Student: A tyrosine on a helix of the bacterial UPF0102 protein A6M21_15440 marks the site, alongside strands rich in arginine. An 85-residue minibinder is modelled against it.

The target sequence is: MTLRRQALGRRGEEAAARYLTGLGYRVVVRNFRCPEGEIDLIVLDGGILVFVEVRSRSTDAFGLPQESVTVRKQKKVRRVAGYYLSLSGGHRGPMRFDVLAVKFGRTGELEGLEHIKNAF

The starting binder is: MKKVEDMTPEEEAELLKEKAEKVLSSPDDEGMIELGRVFKKILKKLRRQVKKGKMSKEEAKQLLKEFYSAVGVDSEGMDLDLFLQ

Structure prediction before any mutation:
């Protein structure tokens, strides 16, 4: 089973949520799941509704986390966002899709975090 | 005397489930708009009942969890207090 990968994902999401909260964002949903798929975080940046994809890696993996999101994943995230809007009462105001790329070191320390606004 | 707008939360959840199943079997169209309208009406009713003291916020959150479960949505990570403002 992929318990280590699940733990890495949870730590990445926790780091992302902490980072965004530190910037003054409000976390509305962690791990939104519906029949169409999932979104890692849904947050408010003031009046802007932001759908966040979190990408995590450890130093055990070569290279940096991929910041880009495939076209197929972008379409899925947009579809799930539509589902969320239908079942949350909608949203008045701007919306965007962000990526947070998170890298952890061998001892589990946060080595880097890059916030890519309007990633797709 | 029970009015049309006084459906029980369980009756409203079943209506929402039926509409969600229809939308999910044909995912791209007017069905998603109608599902959103029905949910918005239910949410507005819950907010009003909490504001008037007819229902506690905890009861309304539980009903929202039941509504979400009925349409296949996992409400565990949601800030339901925000939805009830």

How do they meet?

Tutor: All structures and outcomes here are computed predictions, untested by experiment. The binder's first three helices gather around that tyrosine, the target's Y83, and nearby L87. Its following loop and fourth helix run along the target from R26 to R33. Each variant is compared with the template, meaning the best design so far.

Student: Take P27H with F39Y. The binder's loop residue P27 has no lasting contact, while F39, in helix 2, rests on target L87 and S88.

Tutor: The variant scores level with the template, which stays. H27 grazes target E36, and Y39 adds a hydrogen bond to the target's L87 backbone and a contact with G89. Binder M78 loses target F32, so gains and losses may cancel.

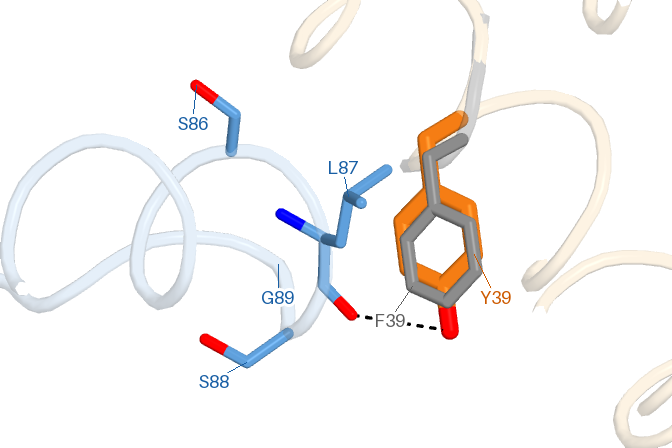
F39Y beside target S86, L87, S88 and G89, with the old side chain gray, the new one orange and target residues blue. Here and below, any dashes link polar atoms that lie close in one sampled model; the discussion ignores those that don't recur across predictions.

Student: What about Y68R, M78S and D79K? Y68, in helix 3, touches target L87 and hydrogen-bonds to its backbone. In the loop, M78 covers target V29 and F32, while D79 forms a salt bridge with target R26 and a backbone hydrogen bond with V28.

Tutor: This is less likely to bind, by the model, and no reliable pose emerges. Lysine may repel the target's arginine, but any of the three replacements could be responsible.

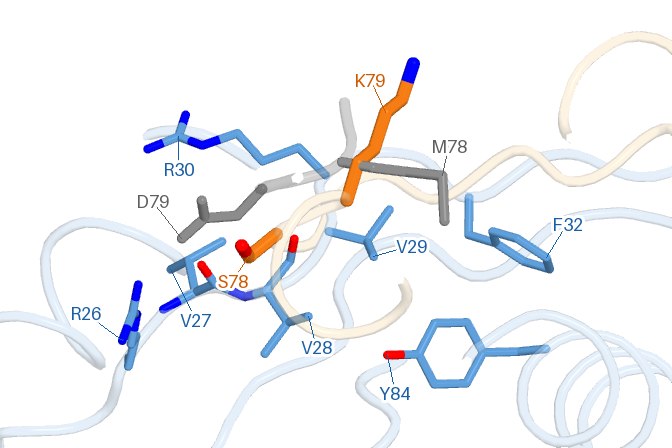
D79K and M78S, laid onto the earlier pose, near target R26, V28, V29 and F32.

Student: And L35Y with L82K? L35, in helix 2, brushes target S86 and L87, and L82, in helix 4, lies against target R26 and V28.

Tutor: The pair is predicted to destabilize the complex. The binder's placement becomes uncertain, perhaps because lysine brings positive charge beside target R26, or because tyrosine crowds the helices.

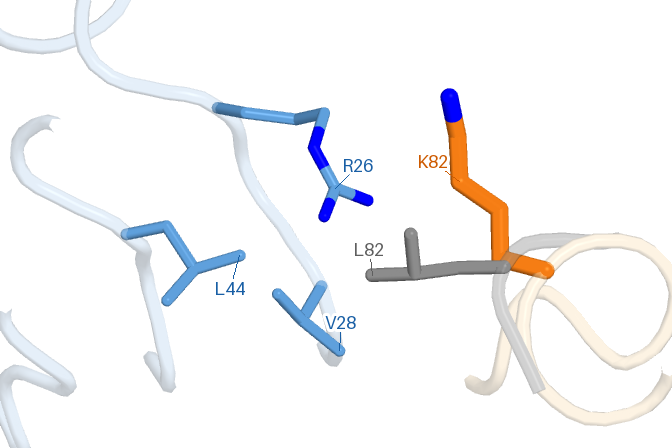
L82K with target R26, V28 and L44.

Student: M32T and F39L both fall in helix 2, where M32 meets target Y83 and F39 meets target L87 and S88. What follows?

Tutor: The variant scores below the template, without a dependable pose. Both side chains shrink, so they plausibly cover less of the target helix.

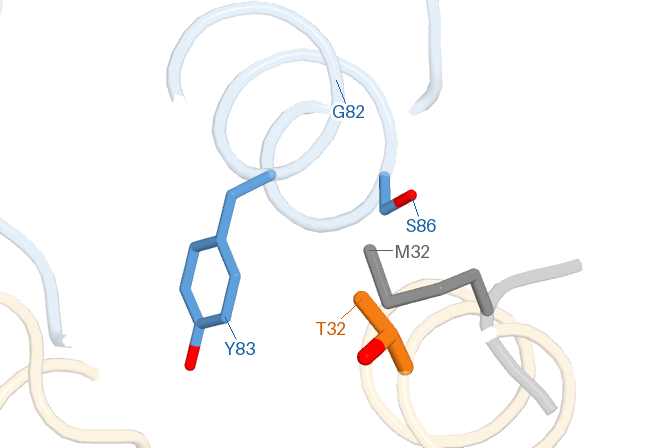
M32T with target G82, Y83 and S86.

Student: How about V73S and D74E in the loop? V73 nestles against target F32 and Y83, and D74 holds target R33 through a salt bridge and a backbone hydrogen bond.

Tutor: By the model, binding is less likely, and the new contacts cannot be trusted. Glutamate keeps the charge, so I suspect the loss of valine's nonpolar surface, though the longer acid may also fit poorly.

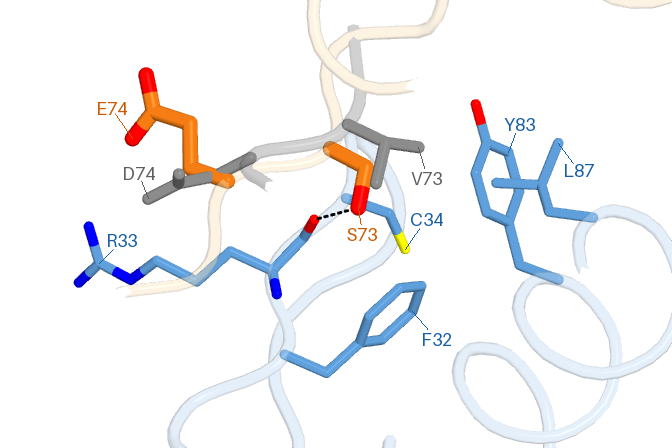
V73S and D74E among target F32, R33, C34, Y83 and L87.

Student: Consider Y68T with M78D, replacing the ring on target L87 and the methionine on target V29 and F32.

Tutor: These are predicted to destabilize the complex, leaving no clear pose. Burying aspartate against nonpolar side chains is probably costly, and threonine lacks tyrosine's reach.

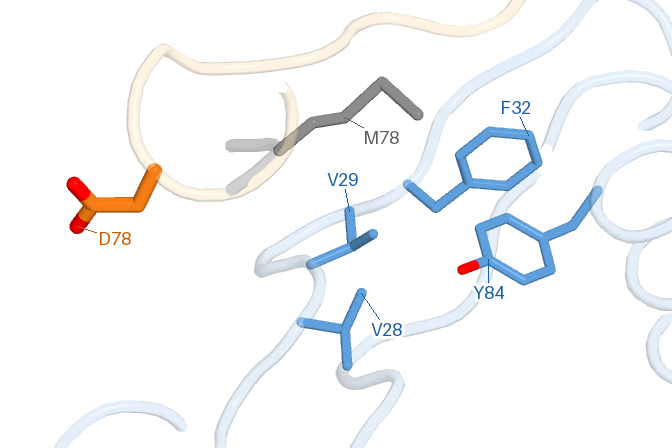
M78D, laid onto the earlier pose, near target V28, V29, F32 and Y84.

Student: What of A20Q and D74N? A20, in helix 1, has no regular partner, and D74 is the acid paired with target R33.

Tutor: This variant scores far above the template and takes its place. Q20 only skims target P35 and Y83, while N74 loses both the salt bridge and the backbone bond, keeping a faint contact with R33. The contacts do not explain so large a gain, and neither replacement can be credited alone.

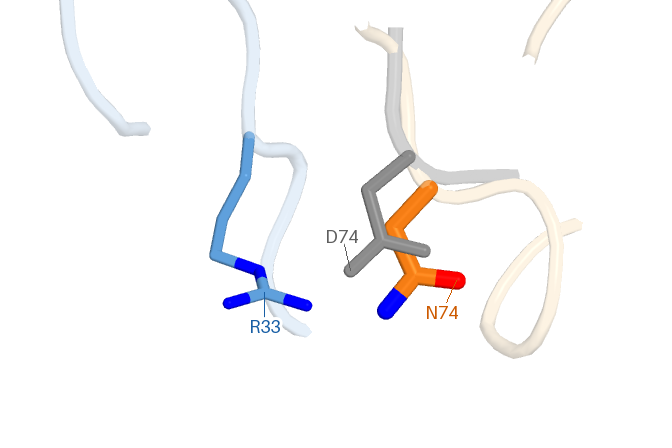
D74N with target R33.

Student: From that template, how do F39Y, Y68I and M78L fare? F39 and Y68 both touch target L87, and M78 still covers target V29 and F32.

Tutor: They make binding less likely, by the model. L78 keeps methionine's partners and Y39 touches target S86 and L87. I68 reaches L87 too, but cannot hydrogen-bond to it, and binder V71 loses its bond to target Y83. Those missing bonds may be the cost.

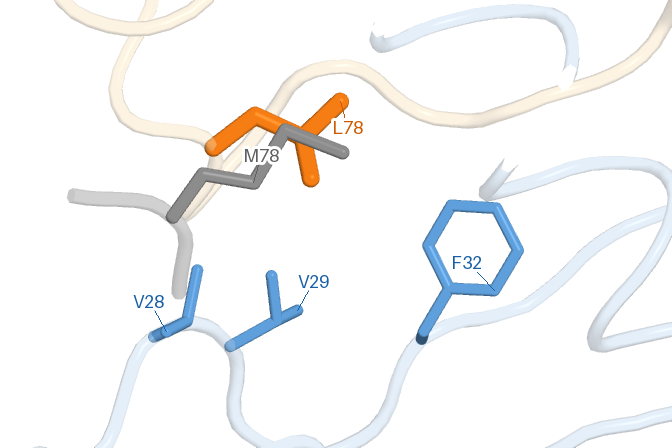
M78L with target V28, V29 and F32.

Student: E12Q and E21K are in helix 1, and E66K is in helix 3. None of these glutamates keeps contact with the target. Does replacing them matter?

Tutor: The set is predicted to stabilize the complex and is carried forward. The new residues also stay off the interface, but binder D29 gains a salt bridge to target R79, and binder M32 reaches target G82, while M78 loses target F32. The effect seems indirect. Simple charge attraction is a poor explanation, since the binder becomes more positive and the site is rich in arginine.

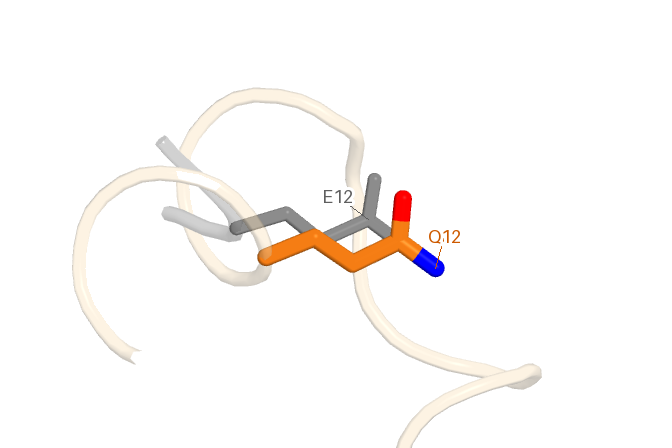
E12Q, with no target residue close enough to be drawn.

Student: What happens with Y68H and V71P in helix 3? Both old residues touch target L87. Y68 bonds to its backbone, and V71's backbone bonds to target Y83.

Tutor: The variant scores far below the template and has no credible pose. Proline may distort the helix, and histidine may be too short to preserve tyrosine's bond.

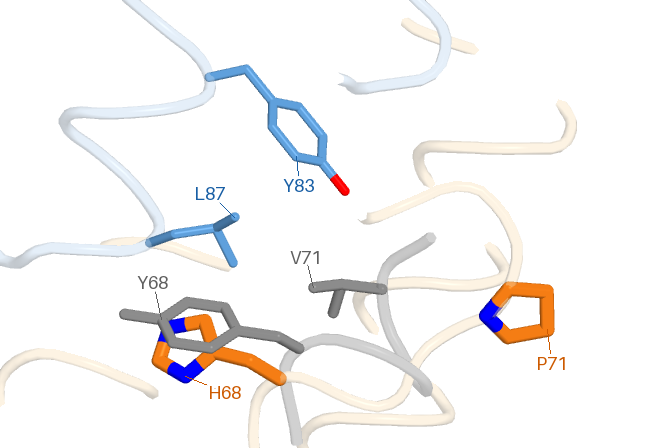
Y68H and V71P with target Y83 and L87.

Student: And L35A, L43A and L82F? L35 now leans on target Y83 and L87. L43, also in helix 2, lightly meets target L87 through G89, and L82 lies on target R26 and V28.

Tutor: That combination is less likely to bind, by the model. F82 adds target L44, but A35 touches only target S86, A43 loses contact, and binder D29's salt bridge disappears. Trimming two leucines probably costs more than the ring returns.

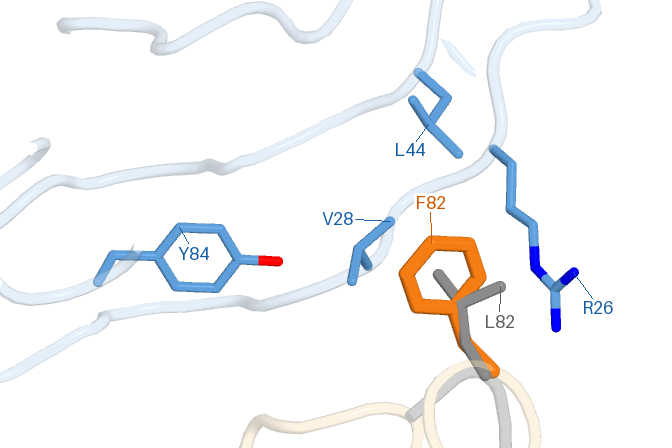
L82F with target R26, V28, L44 and Y84.

Student: Take M32I, F83W and Q85Y. M32 spans target R79, G82 and Y83, with a backbone bond to S86. Binder F83, in helix 4, meets target V28, Y84 and S88, and the terminal Q85 just reaches target R26.

Tutor: Together they are predicted to destabilize the complex. W83 keeps the same partners, Y85 finds no stable one, and I32 touches only target Y83 and S86. A shorter, branched side chain may lack the reach needed at 32.

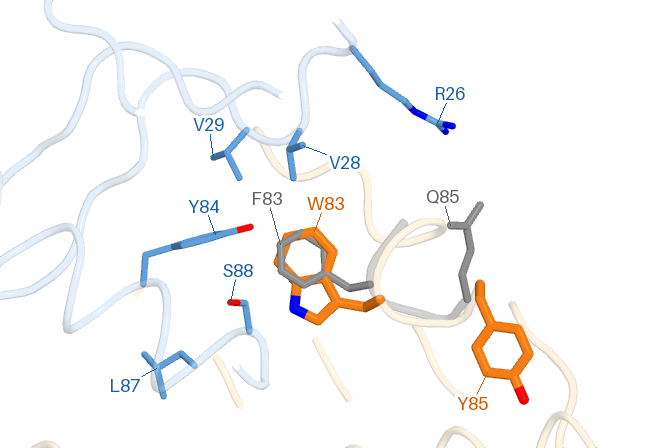
F83W and Q85Y near target R26, V28, Y84 and S88.

Student: What about L16V and L24K in helix 1? L16 has no persistent contact, and L24 sits against target P35.

Tutor: This scores above the template and succeeds it. Neither new residue holds the target, but binder Q20 now lies against target Y83 and hydrogen-bonds to it, and binder L43 settles on target S88. Some contacts with target L87 and F32 disappear. The Q20 bond may help, although it also appears in the previous two variants, so it cannot guarantee a gain.

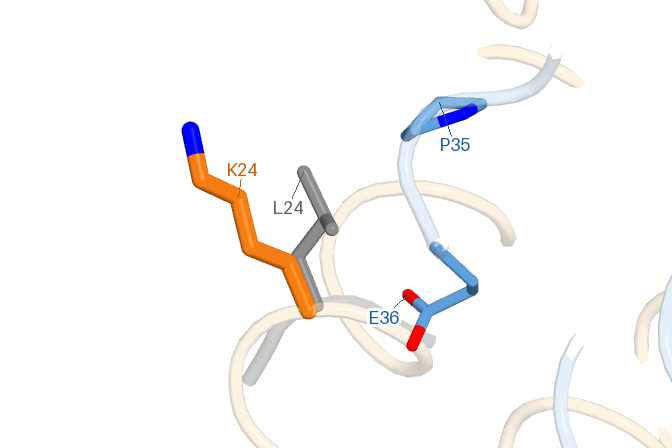
L24K with target P35 and E36.

Student: Then Q20R with K21E? Q20 has that bond to target Y83, while K21 has no steady partner.

Tutor: The model makes this variant less likely to bind. R20 merely brushes target P35 and Y83, and E21 stays off the interface. Losing the amide's hydrogen bond is a plausible cause, though the charge reversal could contribute.

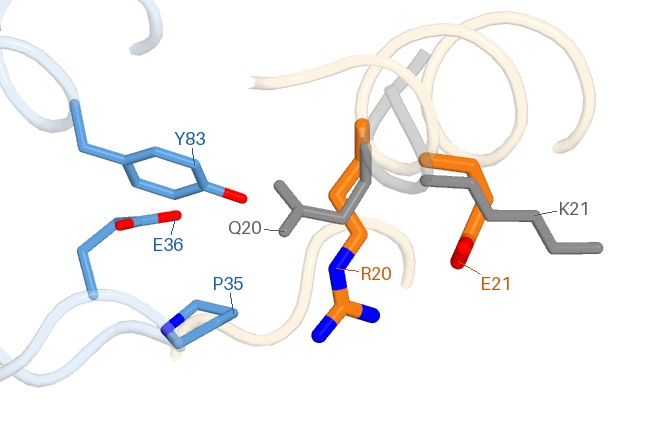
Q20R and K21E with target P35, E36 and Y83.

Student: Suppose Q20R comes with K24A instead, again replacing the glutamine on target Y83 and a lysine without lasting contact.

Tutor: It also scores below the template. R20 again loses the bond, A24 grazes target E36, and binder D29 loses its salt bridge. Two setbacks sharing Q20R suggest glutamine suits this spot better, though neither isolates it.

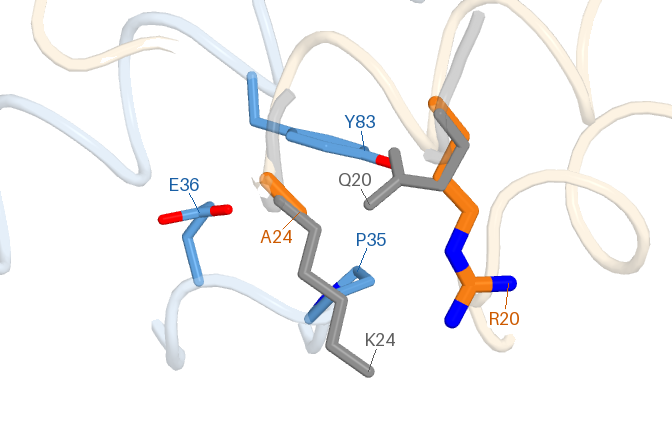
Q20R and K24A with target P35, E36 and Y83.

Student: How do M78A and D79I fare? M78 covers target V29 and F32, and D79 pairs with target R26 and the V28 backbone.

Tutor: They are predicted to destabilize the complex greatly. A78 loses contact, and I79 gives up aspartate's partners to take methionine's. Binder G77 also loses its backbone bond to target R30. The loop appears to slip along the strand, perhaps because isoleucine fills the vacated nonpolar patch.

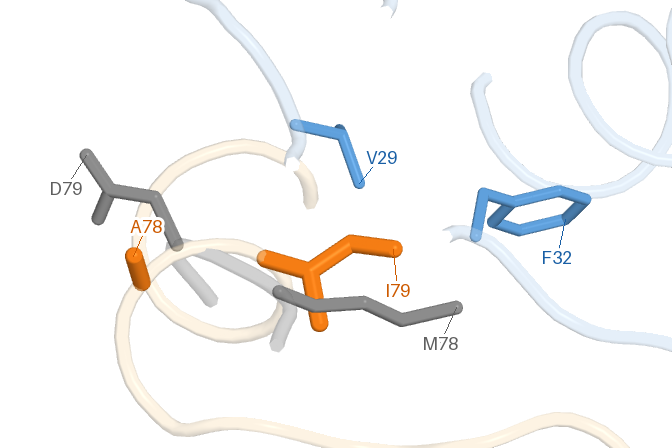
D79I and M78A near target V29 and F32, with the old binder laid onto the new pose.

Student: And M32L with L35Q? M32 stretches across target R79, G82 and Y83, and L35 touches that same tyrosine.

Tutor: Binding is less likely, by the model. Q35 keeps the tyrosine, reaches target L87 and hydrogen-bonds to S86. However, L32 loses target R79 and the backbone bond to S86, and binder D29's salt bridge goes. Methionine's flexible length may matter more than the added polar contact.

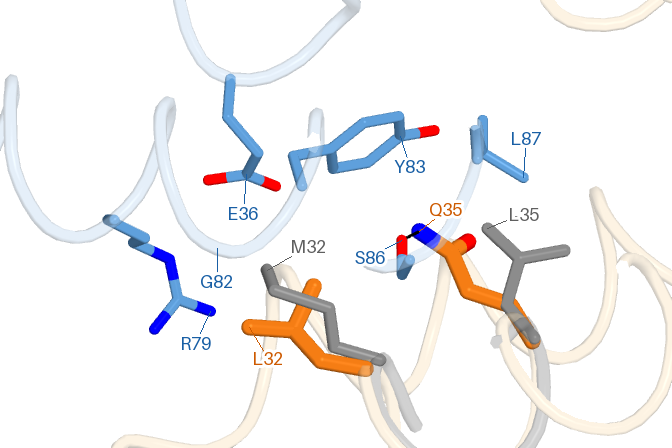
M32L and L35Q near target R79, G82, Y83, S86 and L87.

Student: What of G77Y with D79I? Their backbones bond to target R30 and V28 respectively, and D79 also bridges to target R26.

Tutor: The variant scores far below the template. Both backbone bonds survive and Y77 rests on R30, but the salt bridge is gone and binder M78 leaves target F32. Every variant replacing D79 does worse, which suggests its charge matters, though losing glycine's flexibility could also hurt.

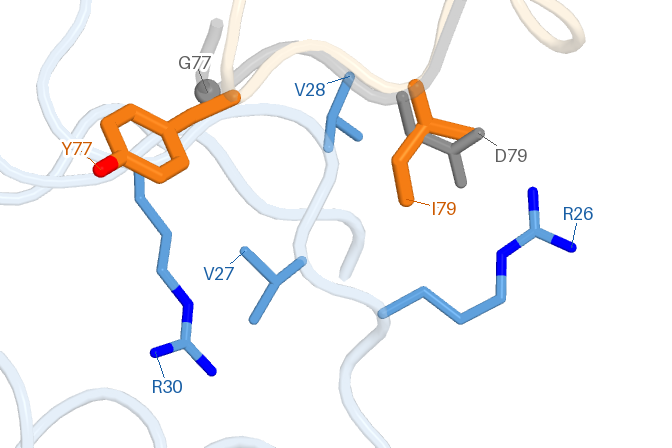
G77Y and D79I with target R26, V27, V28 and R30.

Student: Which design comes out best overall?

Tutor: The one carrying A20Q and D74N, then E12Q, E21K and E66K, then L16V and L24K. It scores far above the start, with a confidently predicted interface.

Its sequence is: MKKVEDMTPEEQAELVKEKQKKVKSSPDDEGMIELGRVFKKILKKLRRQVKKGKMSKEEAKQLLKKFYSAVGVNSEGMDLDLFLQ

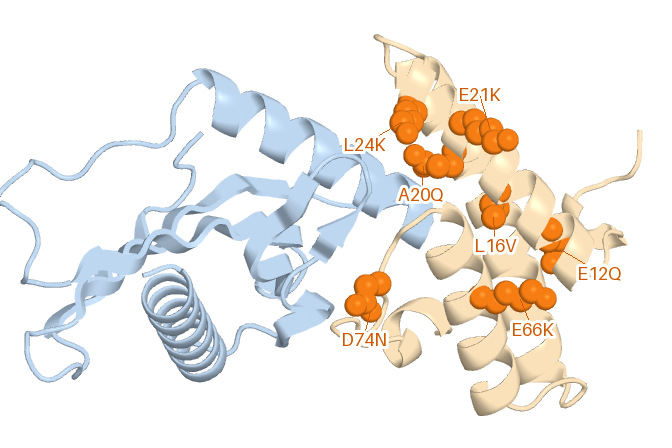
The final complex, with the target pale blue, the binder pale orange and side chains that differ from the start as orange spheres.

Student: So what does this target want from a binder?

Tutor: The predictions favor surrounding target Y83 with glutamine at binder position 20, methionine at 32 and nonpolar side chains at 23 and 35, plus a backbone hydrogen bond from V71. Binder F39, Y68 and V73 cover target L87, with the tyrosine also bonding to its backbone. Acids at binder positions 29 and 79 meet target R79 and R26, whereas an acid at 74 appears dispensable.

Along the target strand, they favor backbone pairing from binder G77 and D79, with hydrophobic M78 and L82 alongside and F83 against target Y84. They disfavor small or charged residues at 78, lysine facing target R26, arginine at 20, proline at 71, and replacing M32, Y68 or D79. Because the replacements come in groups, each preference is an inference, but all the improving variants keep those three residues and change the rim of the interface or positions beyond it.